# Design review: a minibinder against a peptidyl-prolyl isomerase

The target was a peptidyl-prolyl cis-trans isomerase from the FCB group.

Target sequence: MKKIFYLVLVVFGFSCFANAQSTKVLIETSMGDMTVVLYDDTPKHRDNFIKLANEGFYEDLLFHRVINGFMIQGGDPDSKGAAPNKPLGNGGPGYTIPAEFNPKYIHKKGALAAARTGDHVNPERRSSGSQFYIVQGVKYTDMQMDSMEKQFGRKIEEKDRDVYATIGGTPHLDTQYTVFGEVVKGLEVIDKIASVKTYPGDRPVEDVKILKVSVIK

Starting binder sequence: MTFETREEYAREVVRRYRAERAERGYSASDTLNEEMDVSYVLAQLLGIPLSDLTIEEGLAVLRQ

Modelled complex:
Amino acid sequence: MKKIFYLVLVVFGFSCFANAQSTKVLIETSMGDMTVVLYDDTPKHRDNFIKLANEGFYEDLLFHRVINGFMIQGGDPDSKGAAPNKPLGNGGPGYTIPAEFNPKYIHKKGALAAARTGDHVNPERRSSGSQFYIVQGVKYTDMQMDSMEKQFGRKIEEKDRDVYATIGGTPHLDTQYTVFGEVVKGLEVIDKIASVKTYPGDRPVEDVKILKVSVIK
Amino acid sequence: MTFETREEYAREVVRRYRAERAERGYSASDTLNEEMDVSYVLAQLLGIPLSDLTIEEGLAVLRQ
Repeated sequence: MKKIFYLVLVVFGFSCFANAQSTKVLIETSMGDMTVVLYDDTPKHRDNFIKLANEGFYEDLLFHRVINGFMIQGGDPDSKGAAPNKPLGNGGPGYTIPAEFNPKYIHKKGALAAARTGDHVNPERRSSGSQFYIVQGVKYTDMQMDSMEKQFGRKIEEKDRDVYATIGGTPHLDTQYTVFGEVVKGLEVIDKIASVKTYPGDRPVEDVKILKVSVIK
Repeated sequence: MTFETREEYAREVVRRYRAERAERGYSASDTLNEEMDVSYVLAQLLGIPLSDLTIEEGLAVLRQ
């Protein structure tokens, strides 16, 4: 009677080179939904945004600061259930993230970027761990961009000038803030939120809530 | 009031605006958005000669 036991060692030894696919995130708000993609070339900001989304961190936070023609800003944990007169804009998750400046990612309309403290207390320009803004911006003429280049002492790449002339944005923020994603669906929601009535200090009179932030697919 | 650079002008506008917000009970920290607000003031007033800029014009940009 022969019983032969074979231990089959299965070696998974194939190298699967797959194209990286950018992570998509759904931002559900009280004024409509936005789908963003997160950039792989800003992995610290990407991974942190995914982490906070999966933890439910953004639920019931406000877009607490909105400026028509500029941007909509959220992600302050102190905004959750905040009374109308509560000072906002100072909260975070207890940590900051190193800057991930990449010149190919500009502040075009729909850009997702990290808020930060000012240069004199933050010379490394580290990002808030949770506060972000989405660019609305305006369109710029070539003459306006020529003036901006002189004022800021840097060139705007020709391809980026075309974007700022057609899609618009906030070119004056380029190189100073980490851009880590962009809105790919629901760009009109930016305009809806940015145009609401605000108190002095730019808080919406009627709160604009983040209902849920979820990684999709 | 005179400034040597547009940046000096914009920083003073932002400093005064932050002081106003603190008096009204809005954010006591003025540093989270400081550079963003400086850049926004500069962009909104692009093309106006520095000699023509007043503090009240700059504050109006941020008070909207």

All structures and effects on binding were predicted rather than measured, and they may be mistaken.

## 1. L46G

L46G was predicted to be strongly deleterious relative to the starting binder, which remained the baseline. L46, in a binder loop, had rested against target S147 and M148, and with glycine there the binder could not be placed reliably. Losing a hydrophobic side chain and loosening the backbone may both have contributed.

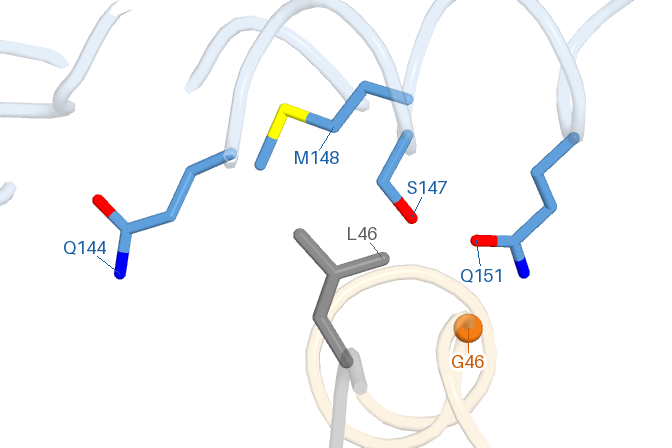
L46G near target Q144, S147, M148 and Q151, with the old side chain in gray, the new residue in orange and target residues in blue. Throughout, dashed lines are the polar contacts of just the one model drawn; the description keeps to bonds found in a majority of the models.

## 2. S39Y

With S39Y, predicted affinity was far lower. The serine, in binder helix 2, had lain against target H172, whereas the tyrosine design had no dependable binding mode. An aromatic ring was probably too bulky for this space.

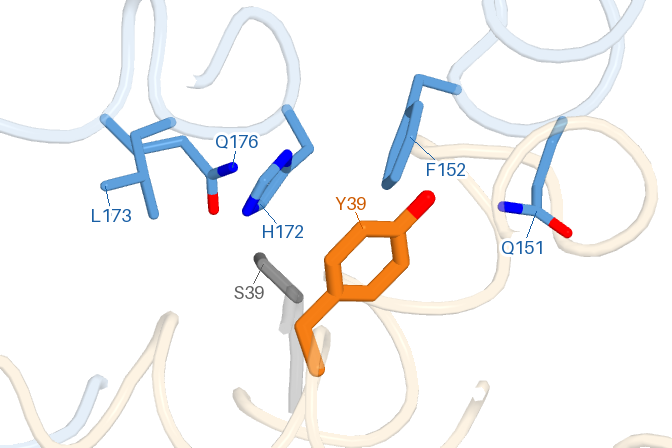
S39Y overlaid on the baseline pose, with target F152, H172, L173 and Q176.

## 3. S39M

S39M was also predicted to be strongly deleterious, and its placement on the target was uncertain. Methionine is more flexible than tyrosine, so the shared outcome suggested that size, or loss of the serine hydroxyl beside target H172, mattered more than rigidity.

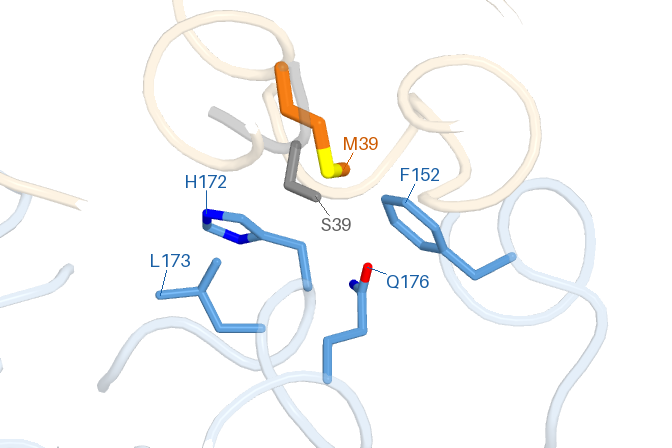
S39M overlaid on the baseline pose, with target F152, H172, L173 and Q176.

## 4. Y17F

Y17F, in binder helix 1, gave much lower predicted affinity and no reliable complex. Y17 had only grazed target G201 and D202, and these slight contacts did not explain why removing its hydroxyl cost so much.

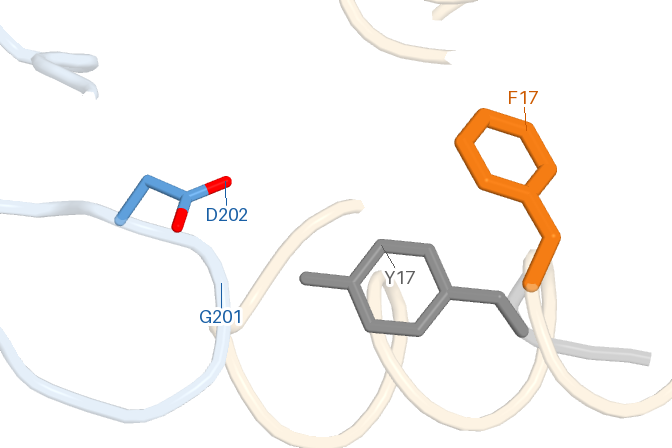
Y17F overlaid on the baseline pose, with target G201 and D202.

## 5. R21L/L32M

The pair R21L/L32M was predicted to be highly deleterious. In the baseline, R21 of binder helix 1 sat near the like-charged target R65, while loop residue L32 lay against target R116, T117 and Q131. The design yielded no trustworthy structure to explain the loss, and neither mutation could be blamed individually.

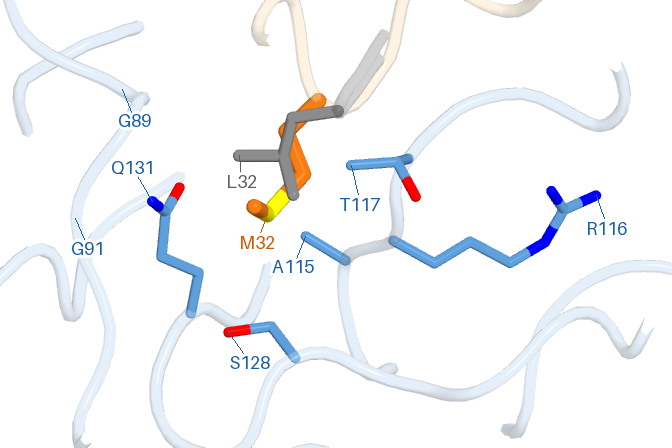
L32M with target A115, R116, T117, S128 and Q131.

## 6. L32N

Predicted affinity was lower with L32N. The asparagine formed a hydrogen bond to the backbone of target G89 but gave up the leucine's packing against R116, T117 and Q131. The polar contact apparently did not repay the loss of buried nonpolar surface.

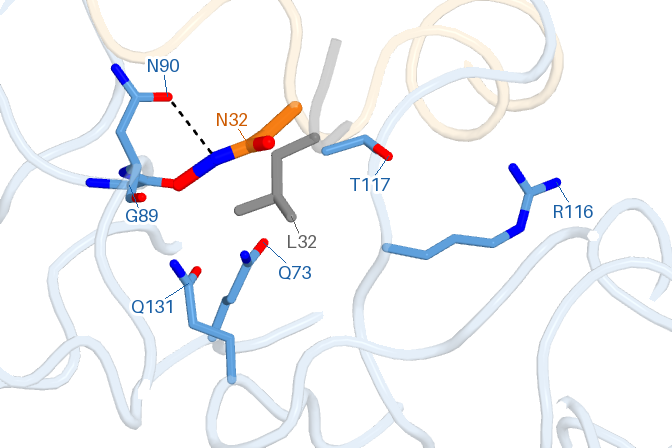
L32N with target G89, R116, T117 and Q131.

## 7. Y40H

Y40H was predicted to be beneficial, and this design became the baseline. In binder helix 2, the tyrosine had leaned on target I67 and F70. Histidine kept the F70 contact, left I67 and formed a hydrogen bond with target H172. Its smaller ring, which can both pack and hydrogen-bond, probably suited a site with aromatic and polar neighbors.

Elsewhere, binder T31 and S39 gained contact with target T117 and F152, respectively. Binder R6 traded its hydrogen bond to target Q151 for packing.

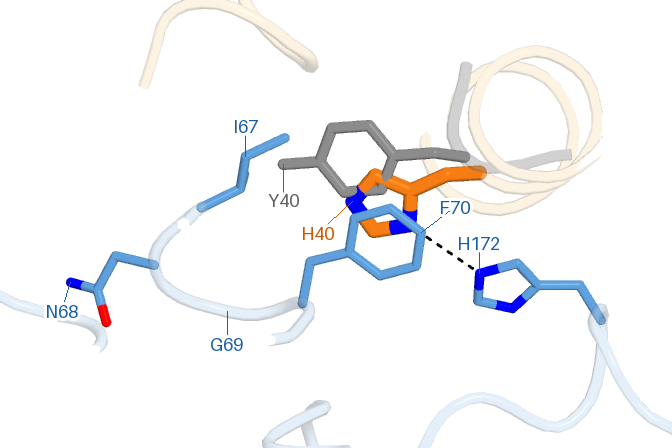
Y40H with target I67, F70 and H172.

## 8. M36F

M36F left predicted affinity far below that of the Y40H baseline. M36, in binder helix 2, had nestled among target F70, M71, Y133, L173 and Y177, with its backbone hydrogen-bonded to Y177. No convincing complex emerged with phenylalanine. This hydrophobic pocket seemed to accept a slender, flexible chain more readily than a rigid ring.

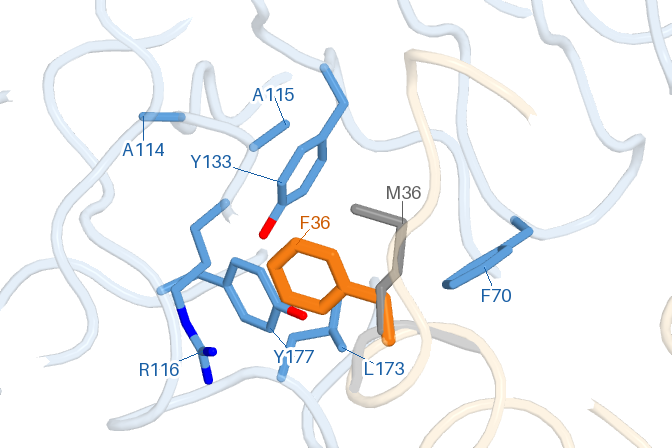
M36F overlaid on the baseline pose, with target F70, Y133, L173 and Y177.

## 9. A43M/L46V

A43M/L46V was predicted to be neutral and was not carried forward. In binder helix 2, A43 had touched only target H172, while methionine also reached Y140, M148 and F152. The shorter valine at position 46 kept target S147 and Q151 but lost M148, and binder Y26 shifted from target Y199 and P200 to P87. Gains and losses may have cancelled, though neither mutation was tested alone.

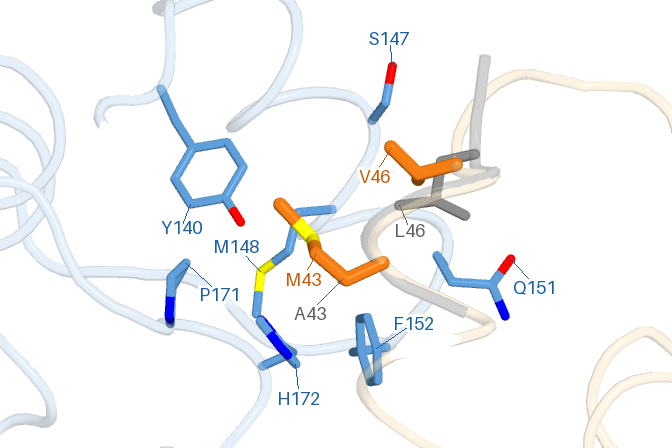
A43M/L46V with target Y140, S147, M148, Q151, F152 and H172.

## 10. R21K/R24D

R21K/R24D, both in binder helix 1, was predicted to be deleterious. Lysine stayed against target G201 but lost the arginine's hydrogen bond to that backbone, and its charge lay close to target R65. Position 24 only brushed target P200 before and after. Binder E35 also lost its packing against target R116 and its hydrogen bond to the D119 backbone. Repulsion and lost contacts were plausible causes, but the two mutations could not be separated.

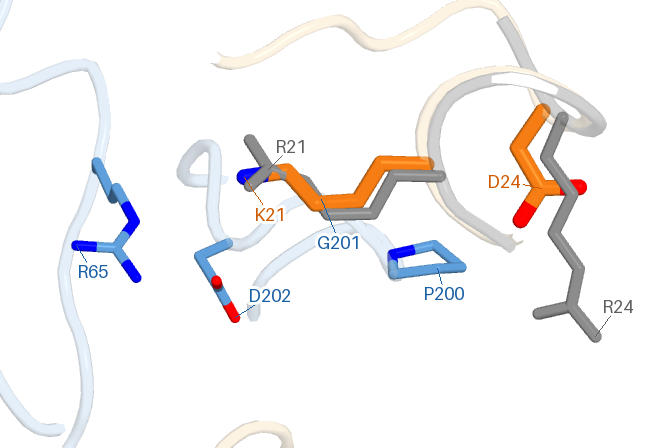
R21K/R24D with target R65, P200, G201 and D202.

## 11. E35W

Predicted affinity was much lower for E35W, which had no well-defined placement. E35, in binder helix 2, had fitted against target R116, G118 and D119 and hydrogen-bonded to the D119 backbone. Tryptophan removed a negative charge near D119, but its bulk and the loss of those polar interactions presumably outweighed any relief.

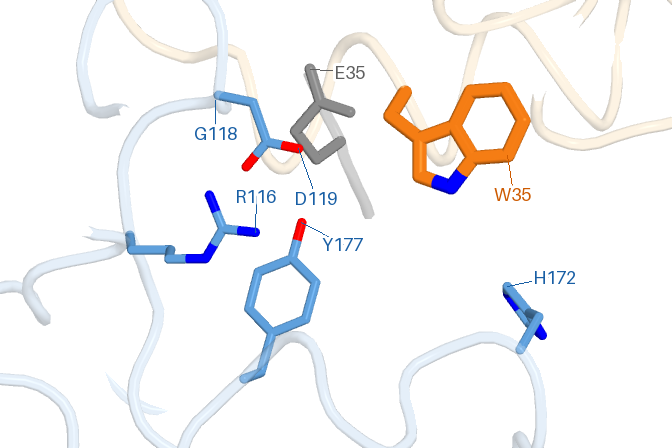
E35W with target R116, G118, D119, H172 and Y177.

## 12. G25A

G25A was predicted to be strongly deleterious, leaving the binding mode unresolved. This binder loop glycine had made only glancing contact with target N85 and P87, too little to explain the outcome. The loop may have needed a backbone conformation that alanine adopts poorly.

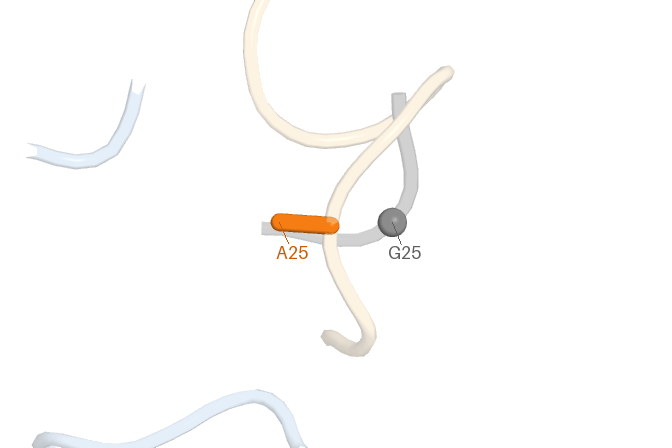
G25A overlaid on the baseline pose, with no target residue near enough to draw.

## 13. A28L

With A28L in the same binder loop, predicted affinity was far lower and the complex was uncertain. The alanine had scarcely reached target L88 and N90. Leucine may have crowded the loop, although the contacts did not establish a cause.

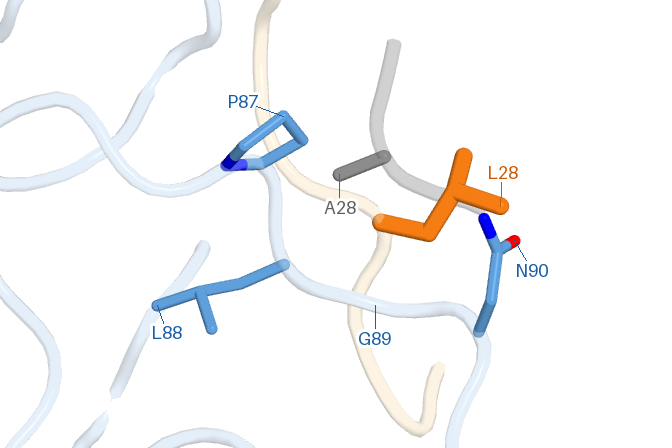
A28L overlaid on the baseline pose, with target P87, L88, G89 and N90.

## 14. L32M/A43V

L32M/A43V was predicted to be beneficial, and both mutations joined Y40H in the baseline. Binder M32 kept the leucine's contacts with target A115, R116 and Q131 but lost T117. Binder V43 retained target H172 and added Y140, M148 and F152. Elsewhere, binder Y17 and T31 gained hydrogen bonds to target R65 and the G118 backbone, respectively, while binder Y26 left target Y199 and P200.

Fuller hydrophobic packing at position 43 was a plausible contributor. However, no design isolated either mutation, and methionine had reached the same patch in design 9 without a net gain.

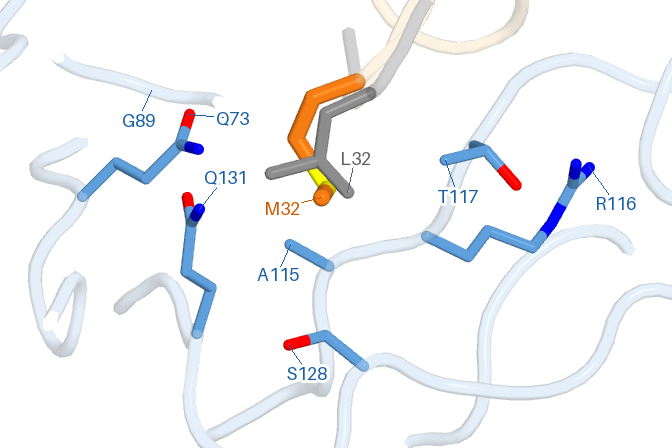
L32M with target A115, R116, T117, S128 and Q131.

## 15. S39E

Against the new baseline, S39E gave far lower predicted affinity. The binder serine had touched target H172 and hydrogen-bonded to Q176, whereas glutamate lost both interactions and lay against F152. The hydrogen bonds just gained by binder Y17 and T31 also disappeared. Together with S39Y and S39M, this pointed to a site suited to a small side chain.

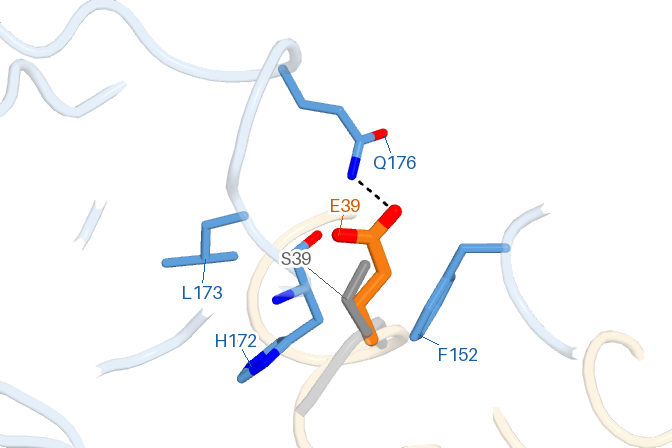
S39E with target F152, H172, L173 and Q176.

## 16. M32D

M32D was predicted to be highly deleterious. The methionine's packing against target A115, R116 and Q131 gave way to a faint contact with G118. The binder loop also rearranged, with T31 leaving target G118 and H120 to hydrogen-bond with the G89 backbone. As with asparagine, a short polar side chain seemed unable to fill this site.

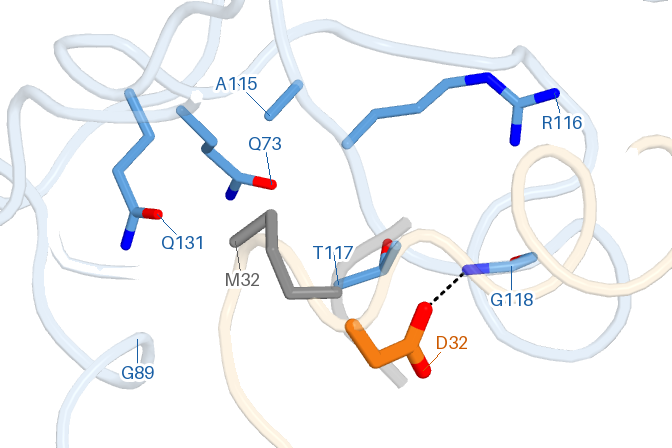
M32D with target A115, R116, G118 and Q131.

## 17. R21L

Predicted affinity was higher with R21L, which was added to the baseline. Leucine removed a positive charge near target R65, kept the G201 contact and also reached P200. Less repulsion and more nonpolar packing probably helped, even though binder R18 now approached R65 and binder Y17 lost its hydrogen bonds to target R65 and D202.

R21L and L32M had been predicted to be highly deleterious together in design 5. Their effect therefore appeared to depend on the background, which now included Y40H and A43V.

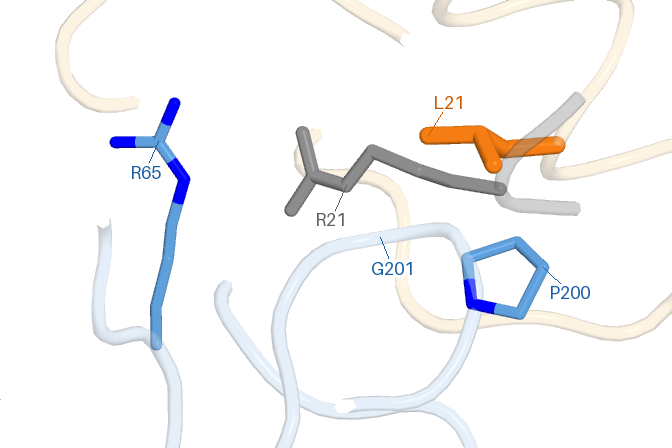
R21L with target R65, P200 and G201.

## 18. A28V

A28V was predicted to be neutral, so the baseline kept alanine. Valine skimmed target P87 as well as L88 and N90. Binder S27 lost its packing against target P87 and L88, and binder S29 exchanged a hydrogen bond to target G89 for packing. The position seemed to tolerate modest growth, unlike the longer leucine tried on an earlier baseline.

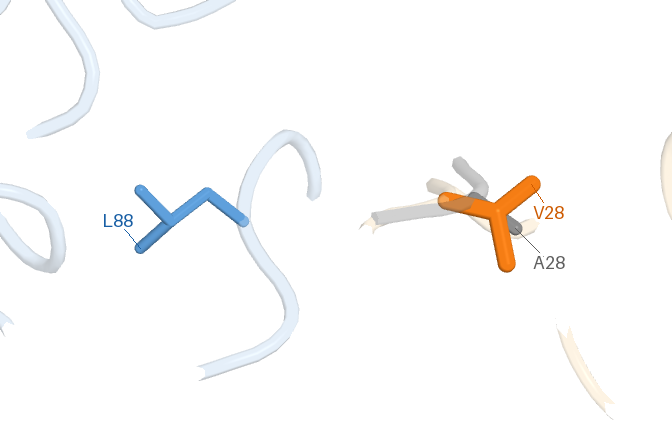
A28V with target L88.

## The best design and what the predictions favored

Design 17, carrying R21L/L32M/Y40H/A43V, was the best overall. Its interface was modelled with confidence, and its predicted affinity was far higher than that of the starting binder.

Final binder sequence: MTFETREEYAREVVRRYRAELAERGYSASDTMNEEMDVSHVLVQLLGIPLSDLTIEEGLAVLRQ

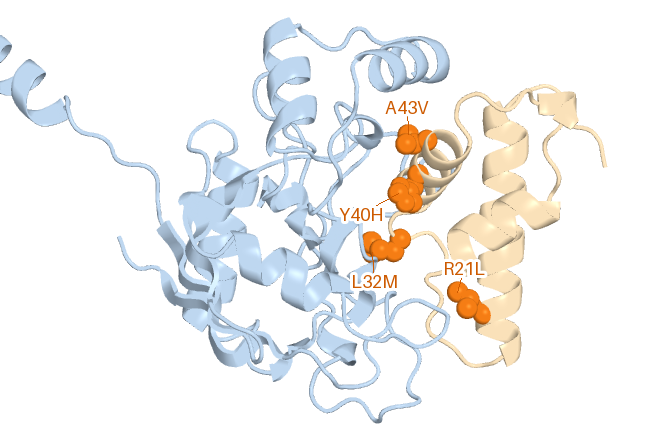
The whole final complex, with the target in pale blue, the binder in pale orange and the side chains that differ from the start as orange spheres.

The predictions favored a binder anchored by helix 2 and its flanking loops. In the helix, this meant flexible M36 in the target pocket formed by F70, M71, Y133, L173 and Y177, small S39 beside target H172 and Q176, and H40 bridging target F70 and H172. Binder E35 and D37 formed salt bridges with target R116 and R65, respectively, although D37 was never varied. Hydrophobic V43 and L46 covered the target surface around M148, with V43 supported only as part of a pair.

Before helix 2, the predictions favored leucine or methionine at binder position 32, against target R116 and Q131. They also favored keeping Y17, G25 and a small residue at position 28. Once the other mutations were present, uncharged leucine was preferred at binder position 21, beside target P200 and G201.

The changes to avoid, according to these predictions, were larger side chains at binder position 39, short polar ones at 32, tryptophan at 35, phenylalanine at 36, leucine at 28 and glycine at 46. Light contact did not make a position safe to mutate, and mutations disfavored on one baseline could still be worth retesting on another.